The target, a DUF2007 domain-containing protein from Flavobacteriales (possibly just one domain of it): MNQDYILVYEGSLVYSNRIANELISKKINPIVKNTSESARLAGFGIVNEQIIRIFVHLDELVLSKKIIKNLEI

The starting binder, a 117-residue nanobody: EVQLVESGGGLVQPGGSLRLSCAASGGDLSTLILGWFRQAPGKEREFVAAISFRSGRTAYADSVKGRFTISADNSKNTAYLQMNSLKPEDTAVYYCAKLESPNPTDWGQGTLVTVSS

In silico complex, binder last:
Amino acid sequence: MNQDYILVYEGSLVYSNRIANELISKKINPIVKNTSESARLAGFGIVNEQIIRIFVHLDELVLSKKIIKNLEI
Amino acid sequence: EVQLVESGGGLVQPGGSLRLSCAASGGDLSTLILGWFRQAPGKEREFVAAISFRSGRTAYADSVKGRFTISADNSKNTAYLQMNSLKPEDTAVYYCAKLESPNPTDWGQGTLVTVSS
Repeated sequence: MNQDYILVYEGSLVYSNRIANELISKKINPIVKNTSESARLAGFGIVNEQIIRIFVHLDELVLSKKIIKNLEI
Repeated sequence: EVQLVESGGGLVQPGGSLRLSCAASGGDLSTLILGWFRQAPGKEREFVAAISFRSGRTAYADSVKGRFTISADNSKNTAYLQMNSLKPEDTAVYYCAKLESPNPTDWGQGTLVTVSS
């Protein structure tokens, strides 16, 4: 885990794309990770919801939480 | 693994001060980011302040910025939340938790702070 990075969202690919784009538009530099379990299951021909995790630095935490809350997801 | 114990709550008048403590033990504390949260009756738990034990960097909710100060004593593995200029709206049960996700799952009993005339 990167130093002083905090998970701020875990959920669907669609919602995570909206969140990441909004954070970047506000000059926040999120780290976005796709879980390996979703990719492995897709390889077997089983389509499951991908789980995406978004992290921000502690310095960006308060603004990030406000941005995510304002998206009303 | 990491265990956190809150203390220091009580009854205080508006404009008063109170210091909360969160003692950490067990596990690897060198990368601990410790957060304070609060929950008033009938409301969702909300973020208050956080501190990194490694870097000393801090974050504060807008509602407490300038009034609350979070600090850490690495030799005692303890974080403190100094609350000044307390208002009735600061009344809540205060919890500390490891800040690794937006909704930590391991909450203690918390410590009640009541700000009332």

The site comprised the target's loop residues Gln3 and Asp4, a strand running from Tyr5 to Val8, His57 on another strand, and the helical residues Leu58, Asp59, Leu61, Val62, Lys65 and Lys66. Numbering is sequential along each chain, with no antibody scheme applied. All structures and binding effects here were computed, and none was measured.

At the start, the binder's CDR2 hydrogen-bonded to the target's Asp4 through Ser52 and Ser55, and to Gln3 through Arg54. Its Arg57 formed a salt bridge with Asp59, and its Ala59 rested on Leu58. Ile33 in CDR1 lay against the target's Asp4, Ile6 and Leu58, while in CDR3, Leu99 met Ile6 and Pro102 met Leu7 and Val8. From the framework, Phe47 contacted the target's Leu61 and Asp62 paired with Lys66. Each candidate mutated the working design, meaning the best binder so far, and was compared with it.

The first candidate took glutamate 100 to leucine and serine 101 to tryptophan, and was predicted to be very harmful. These CDR3 residues had only grazed the target's strand, both at Leu7 and Ser101 also at Ile6. Afterwards the binder could not be placed with confidence. The bulky indole may have crowded the strand, but the two effects could not be separated.

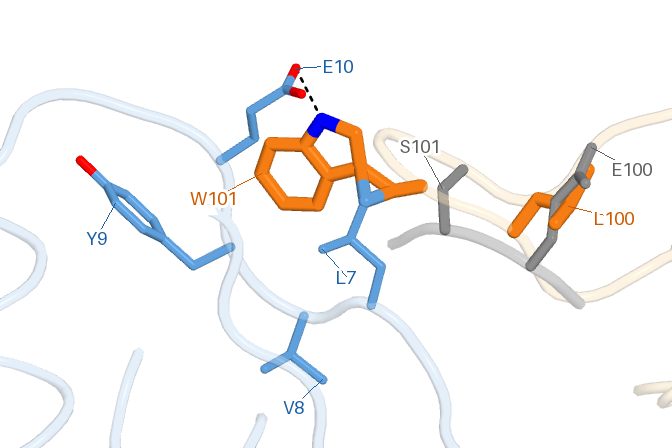
Glutamate 100 to leucine and serine 101 to tryptophan by the target's Leu7, Val8, Tyr9 and Glu10, with old side chains gray, new ones orange and target residues blue. The close-ups each come from a single predicted structure, whose polar contacts are dashed; only those that persist from model to model count as bonds in the text.

Leucine 29 to valine, in CDR1, was predicted to be helpful and entered the working design. Neither side chain made steady contact with the target, so the interface offered no explanation. An indirect effect on the loop's shape was one possibility.

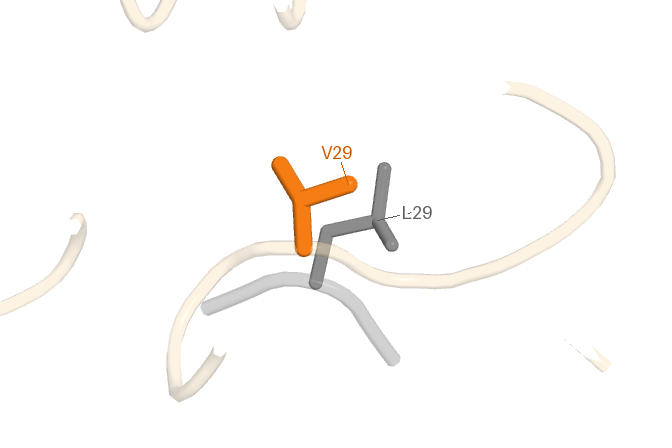
Leucine 29 to valine, with no target residue near enough to be drawn.

For serine 52 to glutamate, the prediction was severely harmful. The serine hydroxyl had hydrogen-bonded to the target's Asp4, and the mutant had no reliable binding pose. Glutamate probably brought both excess length and a repelling negative charge to that carboxylate.

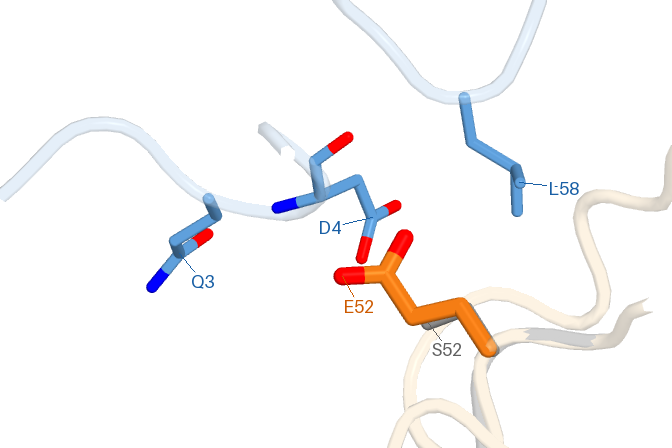
Serine 52 to glutamate, overlaid on the earlier pose, near the target's Gln3, Asp4 and Leu58.

Isoleucine 33 to arginine with arginine 57 to tyrosine was predicted to be highly harmful. Ile33 had covered the target's Asp4, Ile6 and Leu58, and the binder's Arg57 had leaned on His57 while pairing with Asp59. No convincing complex emerged. A long charged side chain on a largely hydrophobic patch could have been responsible, as could the lost salt bridge.

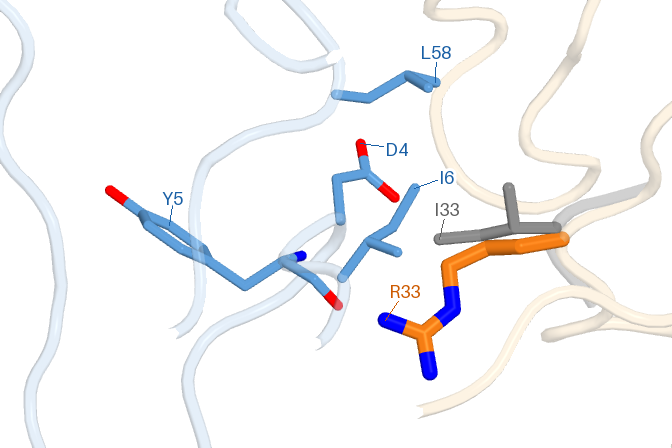
Isoleucine 33 to arginine, overlaid on the earlier pose, near the target's Asp4, Tyr5, Ile6 and Leu58.

Next came arginine 54 to tyrosine with glutamate 100 to isoleucine, a pair predicted to be helpful. The binder's Arg54 had packed against and hydrogen-bonded to the target's Gln3, and by this stage also formed a salt bridge with Asp4. Tyrosine kept only the Gln3 packing. Ile100 brushed Leu7 just as glutamate had, and the binder's Arg57 lost contact with His57. The contacts did not account for the gain, and neither mutation could be credited alone. Both were carried forward.

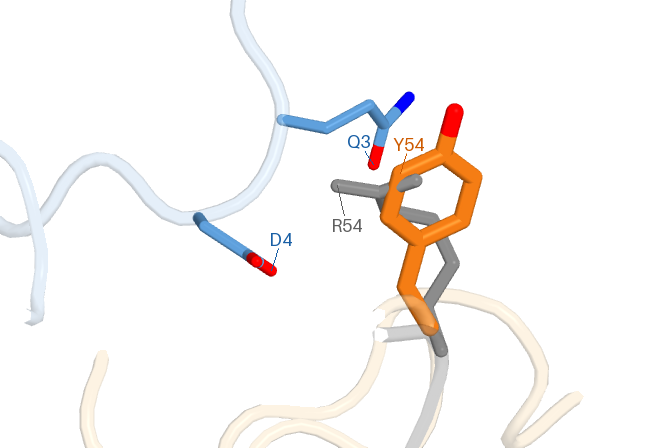
Arginine 54 to tyrosine beside the target's Gln3 and Asp4.

Changing tyrosine 54 to glutamine was predicted to be strongly harmful. The ring had rested on the target's Gln3, and without it the docking became uncertain. Glutamine can hydrogen-bond, but perhaps lacked the broad, flat end that tyrosine and arginine could each lay against that residue.

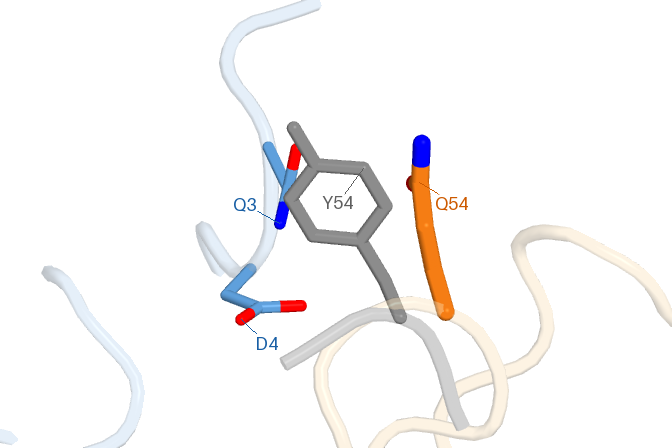
Tyrosine 54 to glutamine beside the target's Gln3 and Asp4.

Proline 102 to isoleucine was predicted to be very helpful. Proline had packed against the target's Leu7 and Val8. Isoleucine retained Val8, reached Leu61 and formed a backbone-to-backbone hydrogen bond with Leu7. The binder's Ile100 also gained a backbone bond to Leu7, and Ser101 settled against that residue. Proline has no amide hydrogen to donate and restricts the backbone, so replacing it probably let CDR3 pair with the target's strand, while the new side chain added hydrophobic contact. The working design now held Val29, Tyr54, Ile100 and Ile102.

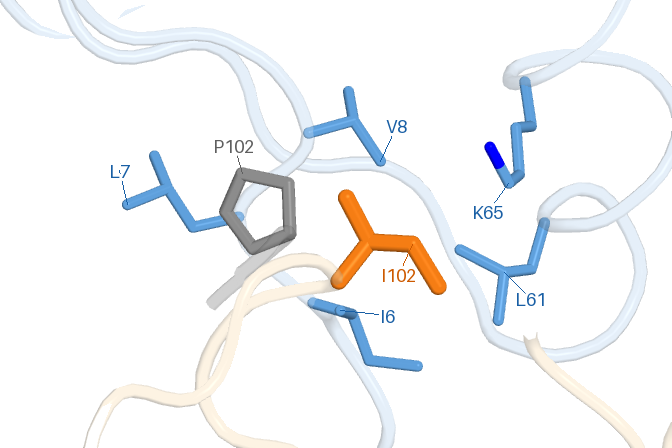
Proline 102 to isoleucine among the target's Ile6, Leu7, Val8, Leu61 and Lys65.

Serine 101 to asparagine came out as harmless in the prediction, with no real gain, so serine stayed. Both residues lay against the target's Leu7, suggesting that either small polar side chain could fill this place.

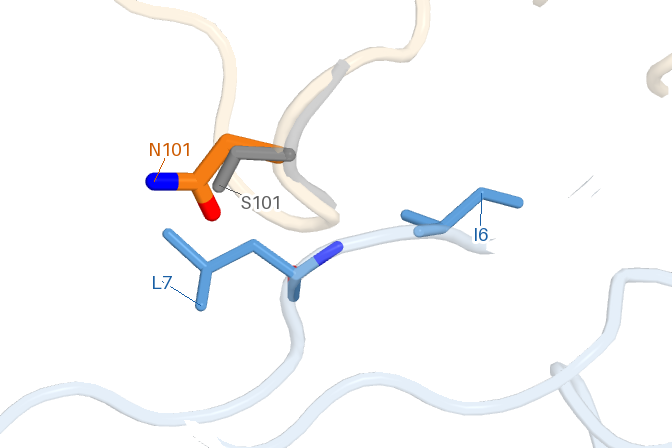
Serine 101 to asparagine next to the target's Ile6 and Leu7.

Serine 55 to tyrosine together with isoleucine 102 to alanine was predicted to be severely harmful. Ser55 had hydrogen-bonded to the target's Asp4, and Ile102 had bonded to Leu7 and packed against Val8 and Leu61. The candidate had no dependable pose. Alanine can still make a backbone bond but offers far less hydrophobic surface, and tyrosine may have fitted poorly by Asp4. Either could have mattered.

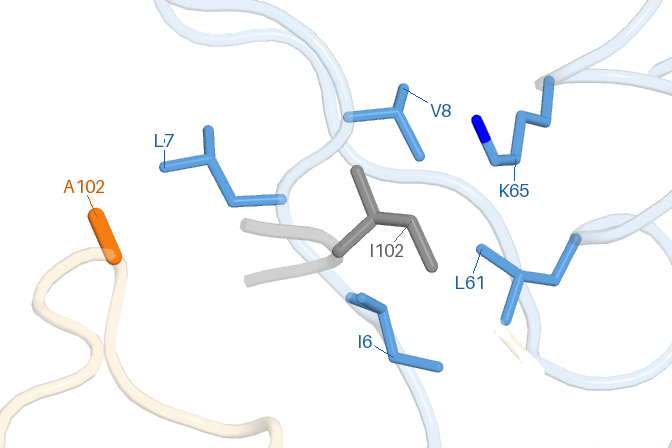
Isoleucine 102 to alanine, overlaid on the earlier pose, among the target's Ile6, Leu7, Val8, Leu61 and Lys65.

The combination of tyrosine 54 to phenylalanine and isoleucine 100 to tryptophan was predicted to be harmful. Phe54 still rested on the target's Gln3, and Trp100 kept the backbone bond to Leu7 while adding packing against it. The contacts therefore left the decline unexplained, and it could not be assigned to the missing hydroxyl or the larger residue.

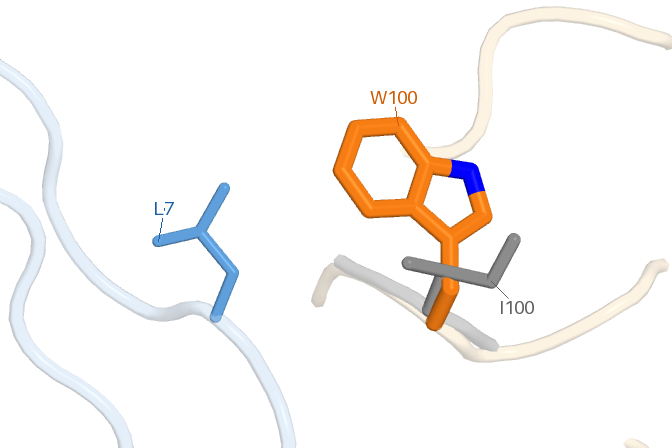
Isoleucine 100 to tryptophan beside the target's Leu7.

Threonine 31 to serine with serine 52 to glycine was also predicted to be harmful. The binder's Thr31 had been packing against the target's Gln3, which serine only skimmed. Gly52 lost the hydrogen bond to Asp4 and had just faint contact with Asp4 and Leu58. Trimming both side chains apparently loosened this end of the interface, in unknown proportions.

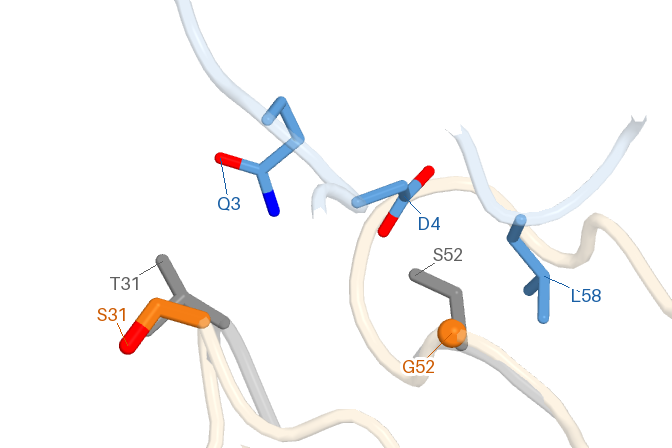
Threonine 31 to serine and serine 52 to glycine near the target's Gln3, Asp4 and Leu58.

A large harmful effect was predicted for alanine 50 to leucine with isoleucine 100 to leucine. The binder's Ala50 had sat at the fringe of the target's Leu58, Ile100 had bonded to Leu7 through its backbone, and the new complex could not be modelled confidently. Position 50 may have lacked room for leucine. However, Leu100 had also appeared in the first candidate, so it could not be cleared.

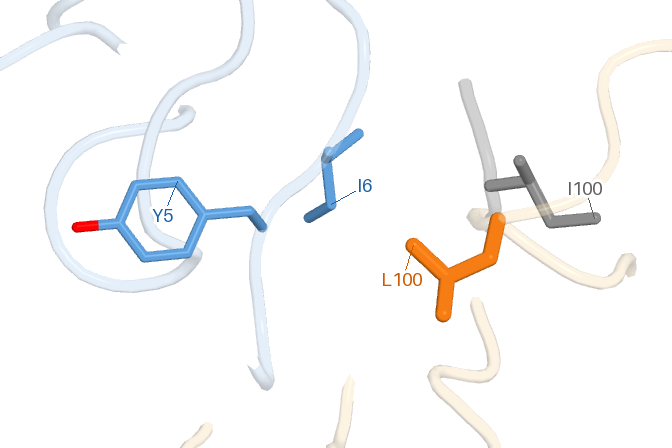
Isoleucine 100 to leucine, overlaid on the earlier pose, near the target's Tyr5 and Ile6.

On its own, isoleucine 33 to asparagine was predicted to be very harmful. The packing against the target's Asp4, Ile6 and Leu58 gave way to an unresolved binding mode. Since asparagine is not far from isoleucine in size, the likely problem was a polar amide facing the target's two aliphatic side chains.

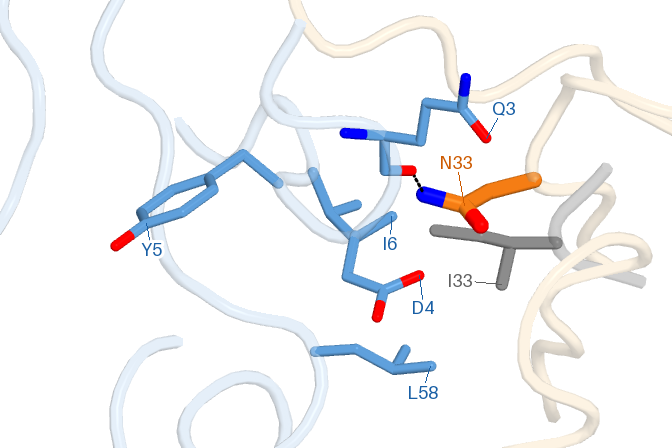
Isoleucine 33 to asparagine near the target's Gln3, Asp4, Tyr5, Ile6 and Leu58.

Serine 52 to asparagine was predicted to be strongly harmful. Asparagine kept a hydrogen bond to the target's Asp4, but the surrounding contacts shifted. The binder's Ile33 left Leu58, and its Phe47 picked up Val62. Its Arg57 stopped packing against Asp59, gaining contact with His57 and a salt bridge to Asp4. The larger side chain seemed to preserve the bond at the expense of the overall fit.

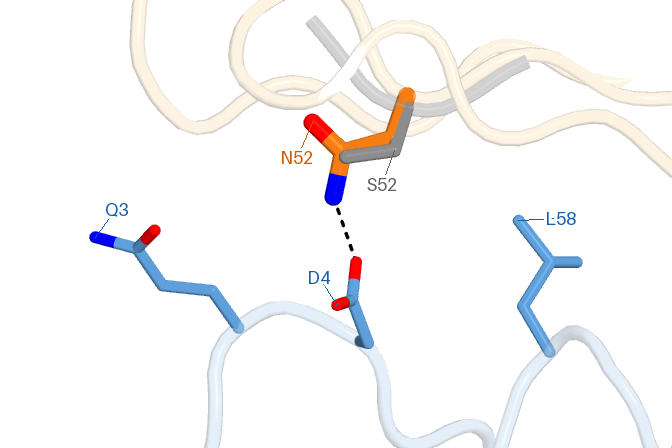
Serine 52 to asparagine near the target's Gln3, Asp4 and Leu58.

With serine 55 to arginine, the predicted effect was harmless but no improvement, and serine was retained. The hydrogen bond to the target's Asp4 dwindled to a glancing contact, and the binder's Arg57 no longer packed against Asp59. That bond thus appeared dispensable, although a positive charge near an acidic surface may have compensated.

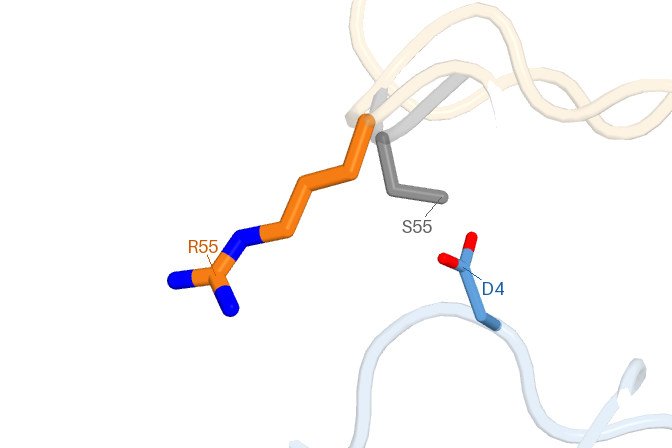
Serine 55 to arginine beside the target's Asp4.

Threonine 31 to isoleucine plus serine 52 to isoleucine was predicted to be highly harmful. The original residues had packed against the target's Gln3 and hydrogen-bonded to Asp4, respectively, and their replacements left no trustworthy pose. Isoleucine at 52 was bulkier and could not bond to the carboxylate, a plausible cause, though position 31 may have contributed.

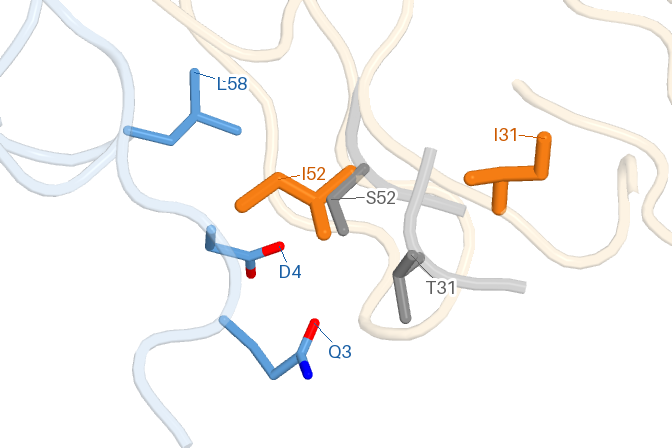
Threonine 31 to isoleucine and serine 52 to isoleucine, overlaid on the earlier pose, near the target's Gln3, Asp4 and Leu58.

Mutating the binder's threonine 58 to leucine was predicted to be harmless, leaving things about level, and was not adopted. Old and new residues alike made only marginal contact with the target's Leu58, so the added hydrophobic surface probably had little to pack against.

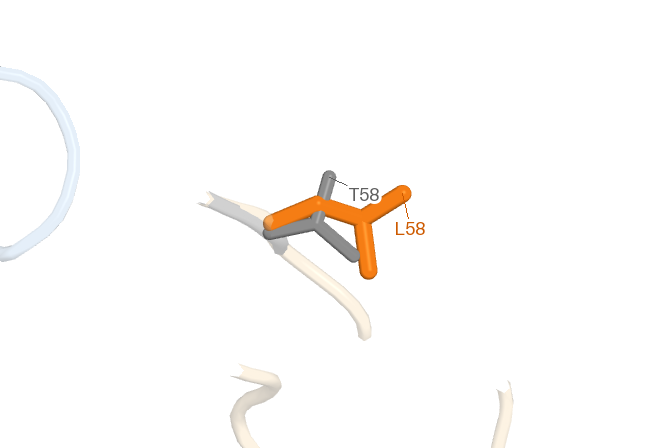
The binder's threonine 58 to leucine, with no target residue near enough to be drawn.

Threonine 31 to arginine with serine 52 to valine was predicted to be severely harmful. In place of the packing on the target's Gln3 and the hydrogen bond to Asp4, there was no well-defined complex. Valine is small but branched and has no hydroxyl, which fitted the pattern at position 52. The arginine's share remained unknown.

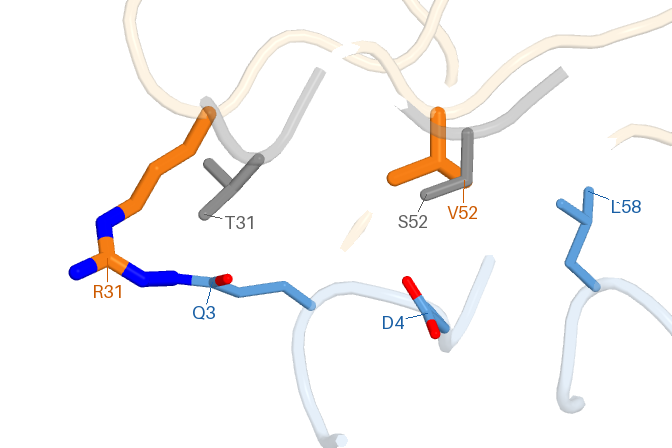
Threonine 31 to arginine and serine 52 to valine near the target's Gln3, Asp4 and Leu58.

Isoleucine 33 to tyrosine was predicted to be very harmful. Where isoleucine had fitted against the target's Asp4, Ile6 and Leu58, tyrosine gave no credible docked structure. Alongside the arginine and asparagine results, this suggested a space suited to a compact, nonpolar side chain.

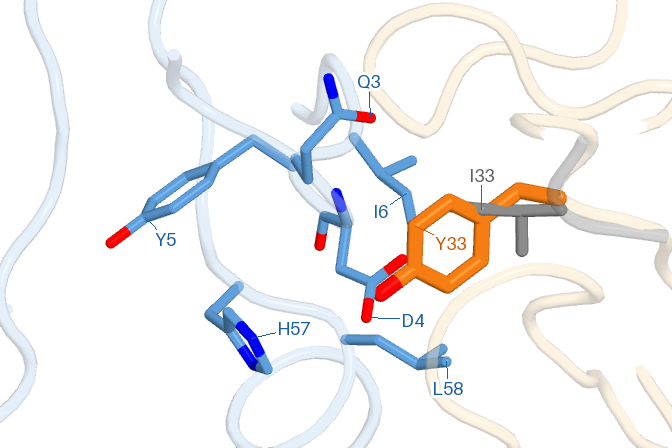
Isoleucine 33 to tyrosine, overlaid on the earlier pose, near the target's Gln3, Asp4, Tyr5, Ile6, His57 and Leu58.

The best design overall carried leucine 29 to valine, arginine 54 to tyrosine, glutamate 100 to isoleucine and proline 102 to isoleucine. It was predicted to be far better than the starting nanobody, with a confidently modelled interface.

Its sequence: EVQLVESGGGLVQPGGSLRLSCAASGGDVSTLILGWFRQAPGKEREFVAAISFYSGRTAYADSVKGRFTISADNSKNTAYLQMNSLKPEDTAVYYCAKLISINPTDWGQGTLVTVSS

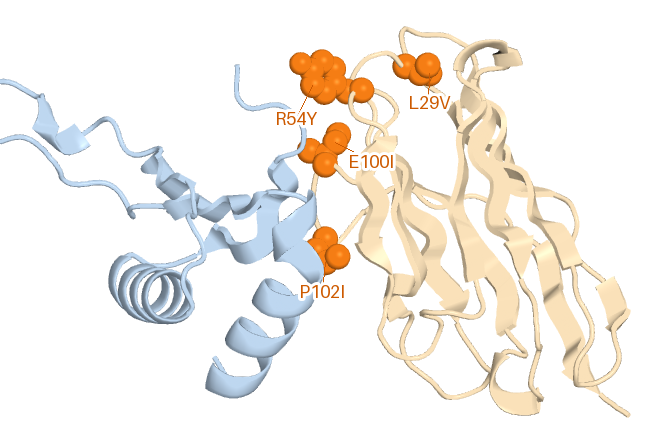
The whole final complex, with the target pale blue, the binder pale orange and side chains that differ from the start as orange spheres.

Against this target, the predictions favored a CDR3 that could pair its backbone with the target's Leu7 through positions 100 and 102. Isoleucine at 102 served far better than proline and also covered the target's Val8 and Leu61. They favored isoleucine at binder position 33, over the target's Ile6 and Leu58, and a small hydroxyl-bearing serine at 52, facing Asp4. Tyrosine at 54 suited the target's Gln3, though it arrived together with Ile100, and Val29 helped for no visible reason. The binder's Thr31, Phe47, Ala59 and Leu99 supplied further packing, and Arg57 and Asp62 supplied salt bridges to the target's Asp59 and Lys66, but none of these was tested alone.

Binder positions 55, 58 and 101 each tolerated a substitution without predicted gain. The predictions argued against polar or aromatic residues at 33, glutamine at 54, proline at 102, and any of the tested replacements for serine at 52, even one that kept its hydrogen bond.